# Tuning a nanobody against ribosomal protein S17

The target was 30S ribosomal protein S17 from a Thermoproteota archaeon: MSSAERPKYEVKVIRLERAVRTRKEVKEKVKEMLGSSVVRKFSKDAVDCPVLGKRVSFVECYVCPNFIRRFKGVVHCRGEPISSSEE

The starting binder was a 122-residue nanobody: EVQLVESGGGVVQPGGSLRLSCAASGFSFSLNIAYWYRQAAGIERELIASIFHDDFIKYADSVKGRFTISRDNSENTMYLQMNSLRAEDTGLYYCVKLEGGYYGGYSLRDVWGQGTLVTVSS

Predicted structure:
Amino acid sequence: MSSAERPKYEVKVIRLERAVRTRKEVKEKVKEMLGSSVVRKFSKDAVDCPVLGKRVSFVECYVCPNFIRRFKGVVHCRGEPISSSEE
Amino acid sequence: EVQLVESGGGVVQPGGSLRLSCAASGFSFSLNIAYWYRQAAGIERELIASIFHDDFIKYADSVKGRFTISRDNSENTMYLQMNSLRAEDTGLYYCVKLEGGYYGGYSLRDVWGQGTLVTVSS
Repeated sequence: MSSAERPKYEVKVIRLERAVRTRKEVKEKVKEMLGSSVVRKFSKDAVDCPVLGKRVSFVECYVCPNFIRRFKGVVHCRGEPISSSEE
Repeated sequence: EVQLVESGGGVVQPGGSLRLSCAASGFSFSLNIAYWYRQAAGIERELIASIFHDDFIKYADSVKGRFTISRDNSENTMYLQMNSLRAEDTGLYYCVKLEGGYYGGYSLRDVWGQGTLVTVSS
């Protein structure tokens, strides 16, 4: 059965006044893959992540395995538990 | 447990075409963020194409207009169509997938295939 993947969560993207903290390793990976302008464009976007129970930058959310899509300011999220089995 | 297997490499004349495939397997596998690197002998690896969620795609300037990345989610396979090949495209081509996720600051992890050799003769 082929179908558009259904999200468990729909999470509003929040535009903040200041850049949201994003881990250096994540910024470097997105910069390598998509370019520095993408990191800068979304640097003030955040989501209140229901899986982690905390606010994270959109850039971090974008590389998460749970990310499905962003549409009209809303992130569609798979909501699967995030494993800590790797360091 | 997650494994990537590249295929489709070979010997081709300048101006020719090849299509590389990357088949993915694993119990939690997804090709939602994946890319191709290449490496010629004696130089560092070059990221040449990336494909992300919602089919956002980025190419290195060195291959833009000649190479096309695509994905077939029903087959769990990513492709690289390489046209107008040049001698400088010779190298080992790797399929790479971003594995893992955000959890309390844990690092992202790349999973690499073994590579498939592309030789552009002359």

All structures and binding outcomes here were predicted by computation, and none came from an assay. Residues are numbered sequentially along each chain, not by an antibody scheme.

The site centred on a hydrophobic, helical patch of target Val26, Met33, Leu34, Tyr62 and Val63, which the binder covered with Ile33, Phe52, Leu98 and Leu108. Alongside it, target Lys29 paired with binder Tyr35 and Asp110, while binder His53 hydrogen-bonded to the target backbone.

## 1. Phe52→Tyr

Relative to the starting design, our first reference, Phe52→Tyr in CDR2 was predicted to bind worse. The phenylalanine had rested against target Met33, Leu34 and Tyr62. A hydroxyl may be costly in that greasy spot, but the variant could not be placed reliably enough to tell.

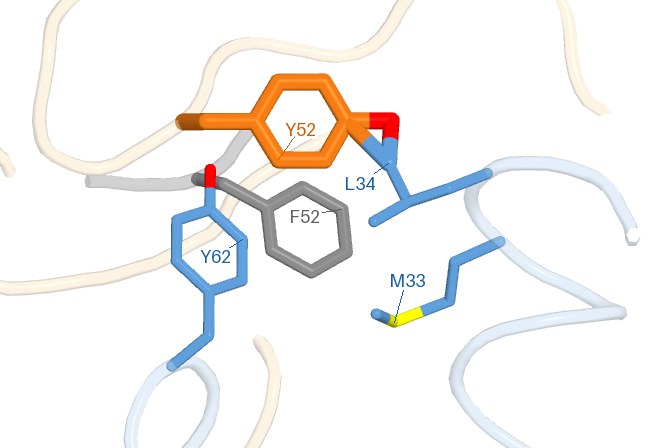
Phe52→Tyr beside target Met33, Leu34 and Tyr62, with the old side chain gray, the new one orange and target residues blue. Here and below, any dashes link polar atoms that lie close in one sampled model; the text goes by what most predictions agree on, which may be fewer bonds.

## 2. Tyr35→Ile and Asp110→Tyr

With Tyr35→Ile in CDR1 and Asp110→Tyr in CDR3, the complex was expected to form less readily. Tyr35 had hydrogen-bonded to target Lys29 and touched Met33, while Asp110 salt-bridged the same lysine. No trustworthy pose emerged, but removing both polar partners of that charge was a plausible cause.

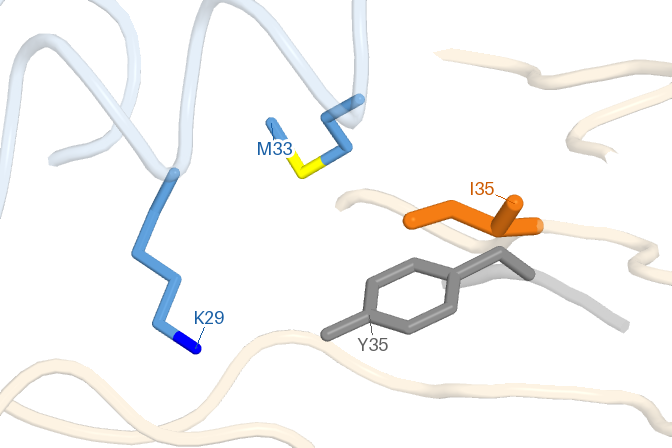
Tyr35→Ile beside target Lys29 and Met33.

## 3. Leu98→Tyr

On changing CDR3 by Leu98→Tyr, predicted binding stayed put. Like leucine, tyrosine lay against target Lys29 and Val63, and it added a hydrogen bond to the Val63 backbone. However, binder Ile33 left target Met33, and binder Leu108 lost its backbone bond to target Glu25, perhaps cancelling the gain. Leu98 stayed.

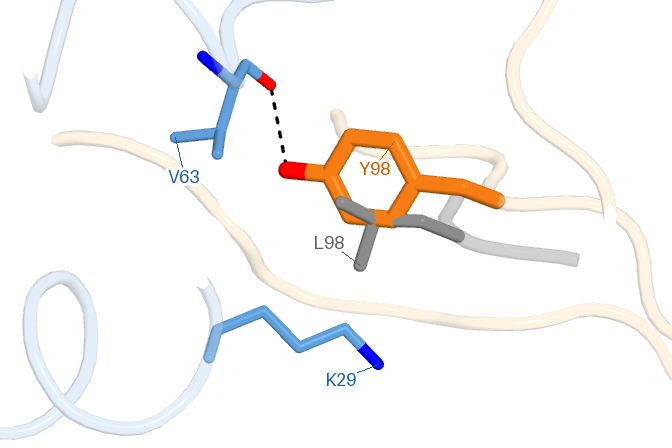
Leu98→Tyr with target Lys29 and Val63.

## 4. Asn32→Ser and Gly101→Ser

Asn32→Ser in CDR1 with Gly101→Ser in CDR3 was computed to be favorable, and the variant became the reference. Both old residues had only grazed the target. Ser32 made no lasting contact, whereas Ser101 hydrogen-bonded to target Arg23. That bond was a tempting explanation, but neither change was tried alone.

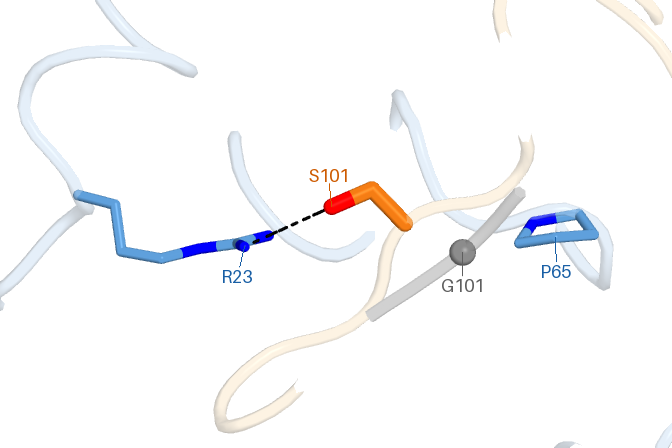
Gly101→Ser near target Arg23 and Pro65.

## 5. Leu31→Ile and His53→Trp

What Leu31→Ile in CDR1 and His53→Trp in CDR2 did to modelled binding was reduce it. The binder shifted, and its residue 31 moved from target Arg78 to Glu5. Tryptophan lay against target Tyr62 and Phe67 but lacked histidine's hydrogen bond to the Tyr62 backbone. Bulk may have been a poor substitute for that bond, though either change could have contributed.

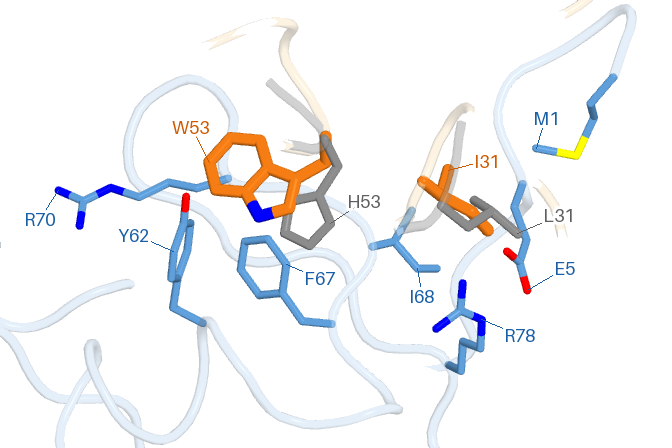
His53→Trp and Leu31→Ile near target Glu5, Tyr62, Phe67 and Arg78, with the old binder laid onto the new pose.

## 6. Ser30→Lys

For predicted binding, Ser30→Lys in CDR1 was neutral, and serine was retained. Its backbone had hydrogen-bonded to target Arg78, while the lysine found no stable partner, suggesting that this peripheral bond was worth little.

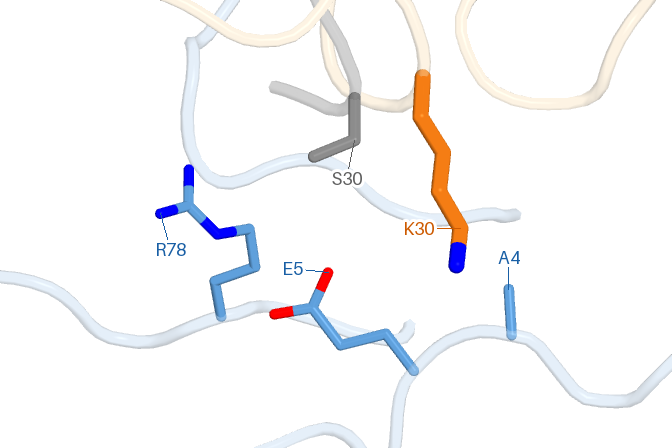
Ser30→Lys near target Ala4, Glu5 and Arg78.

## 7. Gly100→Ala

Relative to the reference, Gly100→Ala in CDR3 was predicted to bind better, and it was carried forward. The new methyl group settled on target Pro65, which glycine had hardly reached. Binder Tyr102 gained a hydrogen bond to target Lys54, and binder Tyr106 met target Leu52 and Glu60, although some packing on target Leu34 and Glu25 lapsed. Alanine may have both filled a gap and steadied the loop.

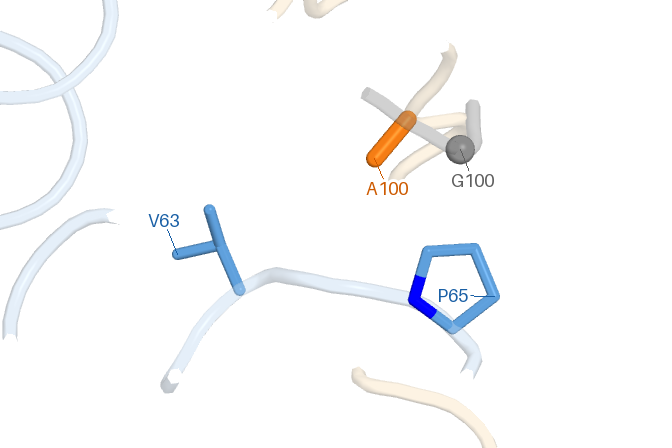
Gly100→Ala beside target Val63 and Pro65.

## 8. Leu108→Val

With Leu108→Val in CDR3, the complex was expected to form more readily, making this the new reference. Valine kept leucine's contacts with target Val26 and Val63, gave up Lys29, and leaned on Glu25 in place of a backbone hydrogen bond. Binder Lys58 regained target Leu34, while binder Ile33 lost target Val63. The shorter, branched side chain may have fitted more easily, but the contacts gave no clear reason.

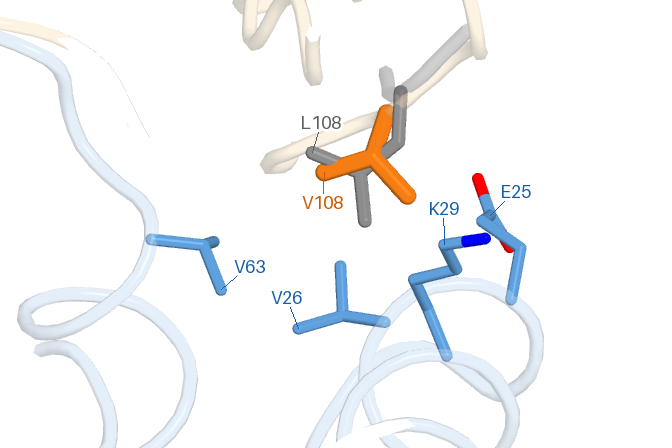
Leu108→Val among target Glu25, Val26, Lys29 and Val63.

## 9. Tyr103→Arg and Val108→Leu

On combining Tyr103→Arg with the reversal Val108→Leu, both in CDR3, computed binding went down. Tyrosine had lain along target Ser84 and Ser85, whereas arginine only brushed Ser84. Leucine recovered its earlier contacts, but binder Tyr102 lost its backbone pairing with target Ser83. Given variant 8, the reversal probably accounted for at least part of the decline.

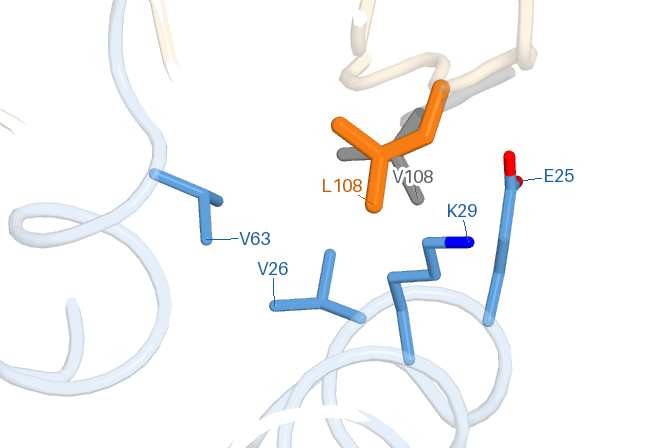
Val108→Leu among target Glu25, Val26, Lys29 and Val63.

## 10. Lys58→Phe

Lys58→Phe in CDR2 was predicted to be strongly unfavorable. Lysine had packed against target Leu34, yet the ring scarcely reached it or Met33. Binder His53 also lost its bond to the target Phe67 backbone, and binder Tyr102 and Val108 let go of target Ser83 and Val63, respectively. Such scattered losses suggested that the rigid ring disturbed how the whole binder sat.

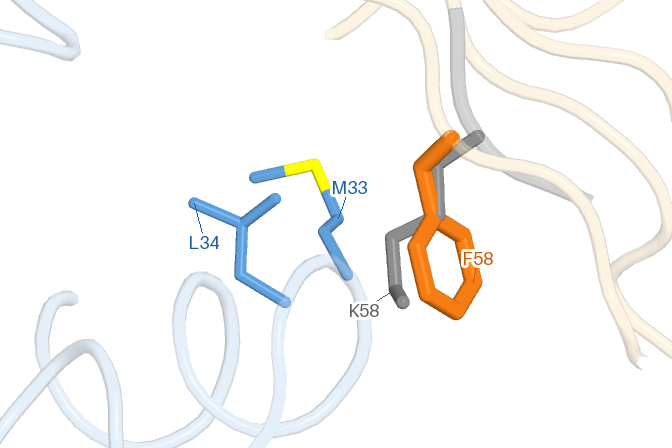
Lys58→Phe near target Met33 and Leu34.

## 11. Leu31→Gln and Tyr103→Thr

Leu31→Gln in CDR1 and Tyr103→Thr in CDR3 did essentially nothing to modelled binding, and neither was kept. Glutamine lay against target Arg78 as leucine had. Threonine exchanged the ring's packing on target Ser84 and Ser85 for a hydrogen bond to the Ser84 backbone. Both positions faced polar loops, which may explain their tolerance.

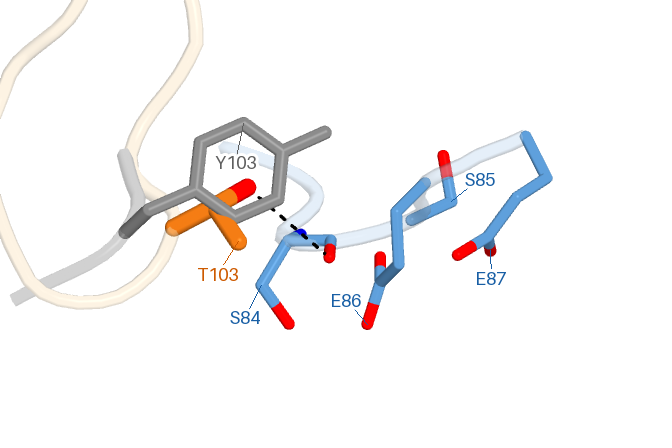
Tyr103→Thr beside target Ser84, Ser85, Glu86 and Glu87.

## 12. Tyr102→Phe

For predicted binding, Tyr102→Phe in CDR3 was neutral, so tyrosine remained. The hydrogen bonds to target Lys54 and Ser83 disappeared, but the ring kept target Leu52 and picked up Cys64, Pro65 and Ile82. Amid other contact shifts, hydrophobic packing seemed to compensate for the lost polar interactions.

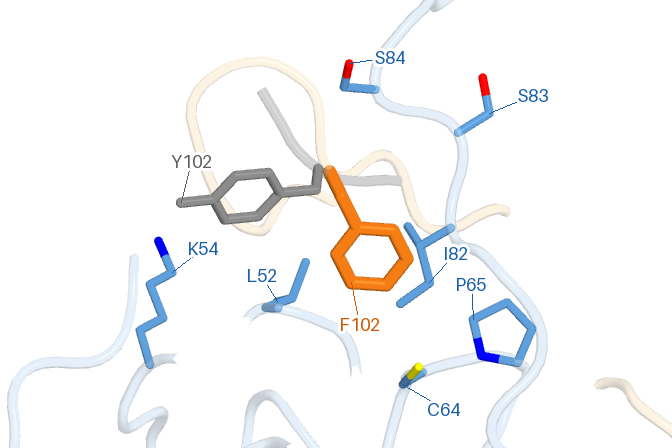
Tyr102→Phe among target Leu52, Lys54, Cys64, Pro65, Ile82 and Ser83.

## 13. Phe52→Leu

Phe52→Leu in CDR2 was predicted to bind about as well as the reference, which stood. Leucine still covered target Met33 and Leu34 but fell short of Tyr62, and binder Ile33 gained contact with target Met33. A smaller hydrophobic side chain apparently served here without an aromatic ring.

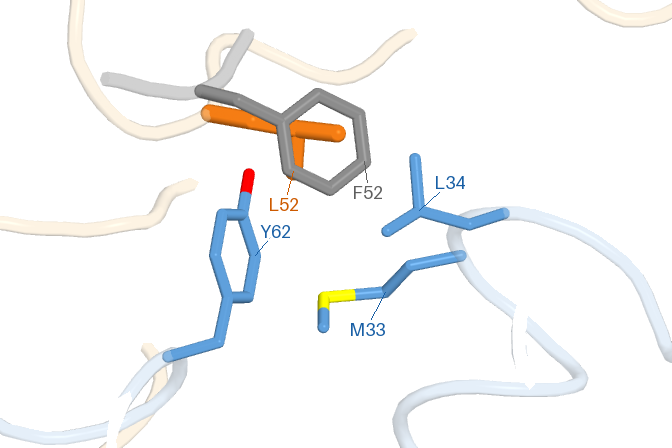
Phe52→Leu beside target Met33, Leu34 and Tyr62.

## 14. Leu31→Arg and Phe56→Trp

With Leu31→Arg in CDR1 and Phe56→Trp in CDR2, the complex was expected to form as readily as before, and neither was adopted. Arginine salt-bridged target Glu5 and Glu80, but inheriting leucine's contact with target Arg78 put like charges together. Tryptophan lost phenylalanine's hold on target Leu34. Gains and costs may have balanced.

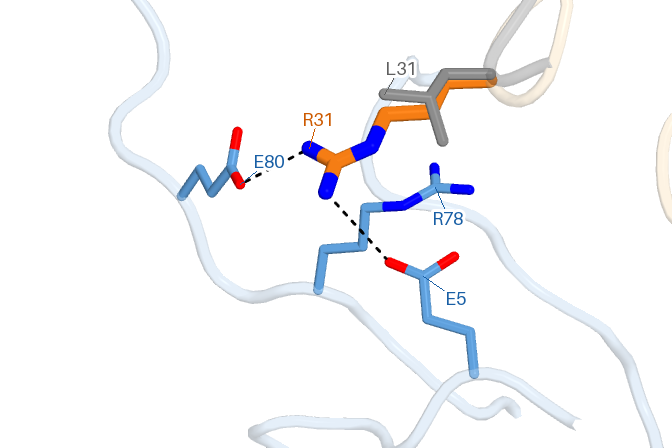
Leu31→Arg among target Glu5, Arg78 and Glu80.

## 15. His53→Ile and Asp54→Gln

On introducing His53→Ile and Asp54→Gln into CDR2, computed binding fell sharply, and the binder's placement became uncertain. Histidine had packed against target Tyr62 and Phe67 and hydrogen-bonded to their backbones, while Asp54 only skimmed target Ile68 and Arg69. An isoleucine side chain cannot make such bonds, so losing histidine was the likelier cause, though it was not isolated.

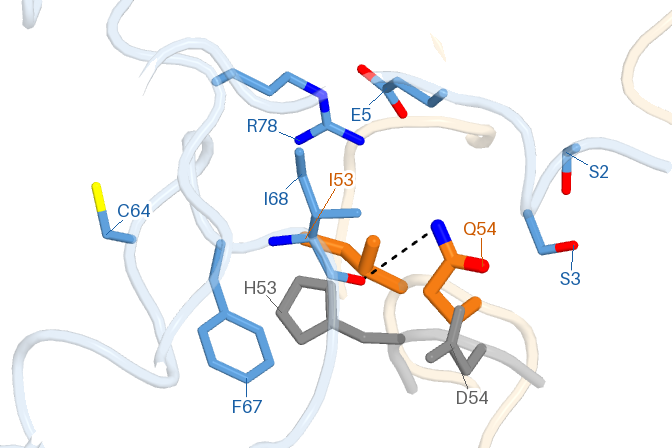
His53→Ile and Asp54→Gln near target Cys64, Phe67, Ile68 and Arg78.

## 16. Lys58→Ile

Lys58→Ile in CDR2 was modelled as unfavorable. Both side chains touched target Leu34, so the contacts did not explain the result. Together with the phenylalanine variant, it hinted that lysine's flexibility or charge mattered more here than added hydrophobicity.

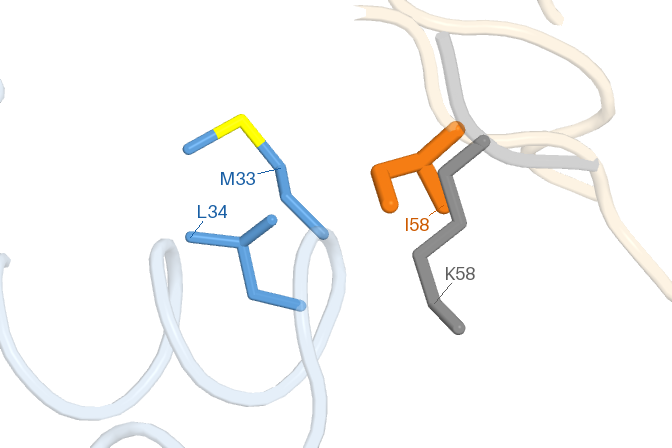
Lys58→Ile near target Met33 and Leu34.

## 17. Phe52→Tyr and Ser107→Asn

Phe52→Tyr in CDR2 with Ser107→Asn in CDR3 greatly reduced predicted binding. Yet tyrosine kept phenylalanine's packing and hydrogen-bonded to the target Met33 backbone, and asparagine bonded to target Arg23 where serine had merely grazed Glu25. These contacts did not account for the drop. Tyrosine had also fared worse alone, so burying its hydroxyl may have cost more than the bond repaid.

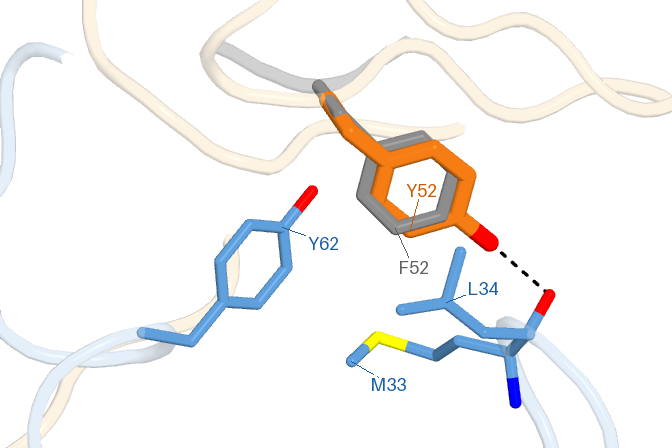
Phe52→Tyr with target Met33, Leu34 and Tyr62.

## 18. Leu31→Arg and Tyr106→Phe

For computed binding, Leu31→Arg in CDR1 with Tyr106→Phe in CDR3 was beneficial, and both entered the reference. Arginine stayed against target Arg78 despite their like charges and added a salt bridge to target Glu80. Phenylalanine kept target Glu60 and Cys64, lost Leu52, Val56 and Ile82, and bonded through its backbone to Arg23. Binder Ile33 and Tyr102 also gained packing on target Met33 and Lys54, respectively. The salt bridge may have helped, but the credit could not be divided.

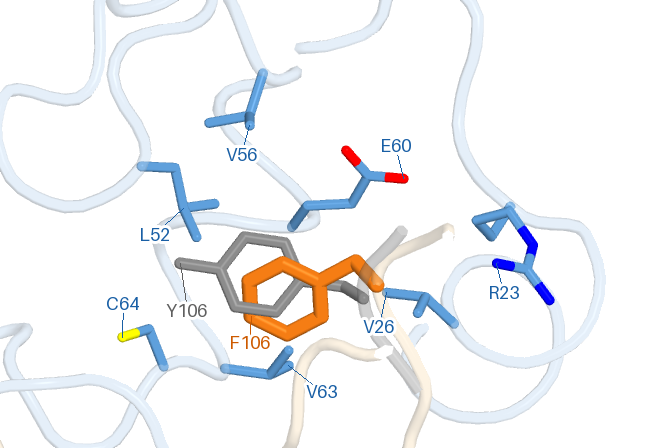
Tyr106→Phe among target Arg23, Leu52, Val56, Glu60 and Cys64.

## 19. Tyr103→Ser and Phe106→Tyr

Tyr103→Ser with Phe106→Tyr, both in CDR3, was predicted to bind much like the reference, which was kept. Serine largely gave up the contact with target Ser85, while Tyr106 regained target Leu52 and Val56. Either the effects offset each other, or neither the ring at 103 nor the hydroxyl at 106 mattered much.

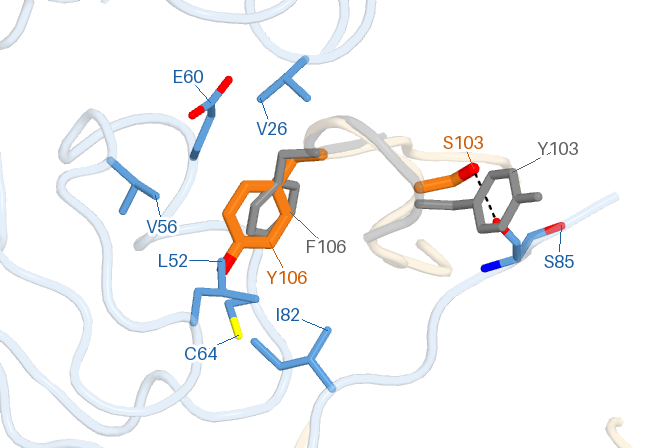
Phe106→Tyr and Tyr103→Ser near target Leu52, Val56, Glu60, Cys64 and Ser85.

## The best design and what the target wants

Variant 18 was the best overall: EVQLVESGGGVVQPGGSLRLSCAASGFSFSRSIAYWYRQAAGIERELIASIFHDDFIKYADSVKGRFTISRDNSENTMYLQMNSLRAEDTGLYYCVKLEASYYGGFSVRDVWGQGTLVTVSS

It carried Leu31→Arg, Asn32→Ser, Gly100→Ala, Gly101→Ser, Tyr106→Phe and Leu108→Val. It was predicted to bind far better than the start, with moderate confidence in the modelled interface.

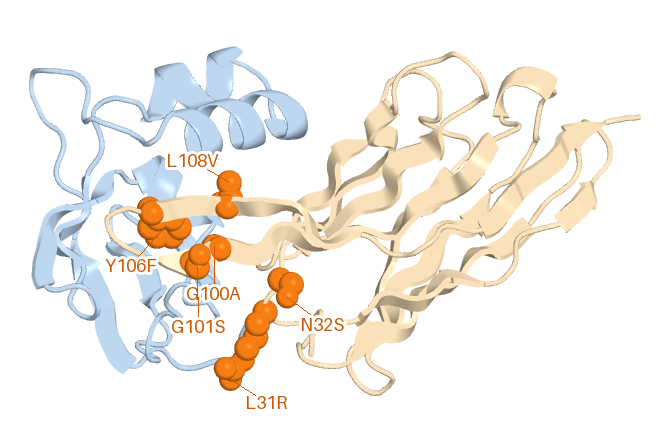
The final complex, with the target pale blue, the binder pale orange and side chains that differ from the start as orange spheres.

The predictions favored preserving the core. That meant phenylalanine or leucine at binder position 52 over target Met33 and Leu34, and Ile33 and Leu98 against target Val63. They also favored keeping binder His53 bonded to the target backbone, and binder Tyr35 and Asp110 around target Lys29, although these were only altered in paired changes.

The clearest predicted gains came from modest CDR3 changes: alanine at 100 beside target Pro65, and valine at 108 against target Glu25 and Val26. Binder Ser32 with Ser101, and Arg31 with Phe106, helped as pairs. Positions 102 and 106 appeared to accept either phenylalanine or tyrosine, and 103 tolerated small polar residues in the combinations tried.

The predictions disfavored tyrosine at binder position 52, phenylalanine or isoleucine in place of Lys58, and variants that removed the core's polar anchors. Extra contacts alone were a poor guide, since new hydrogen bonds appeared in variants predicted to bind better, the same and far worse.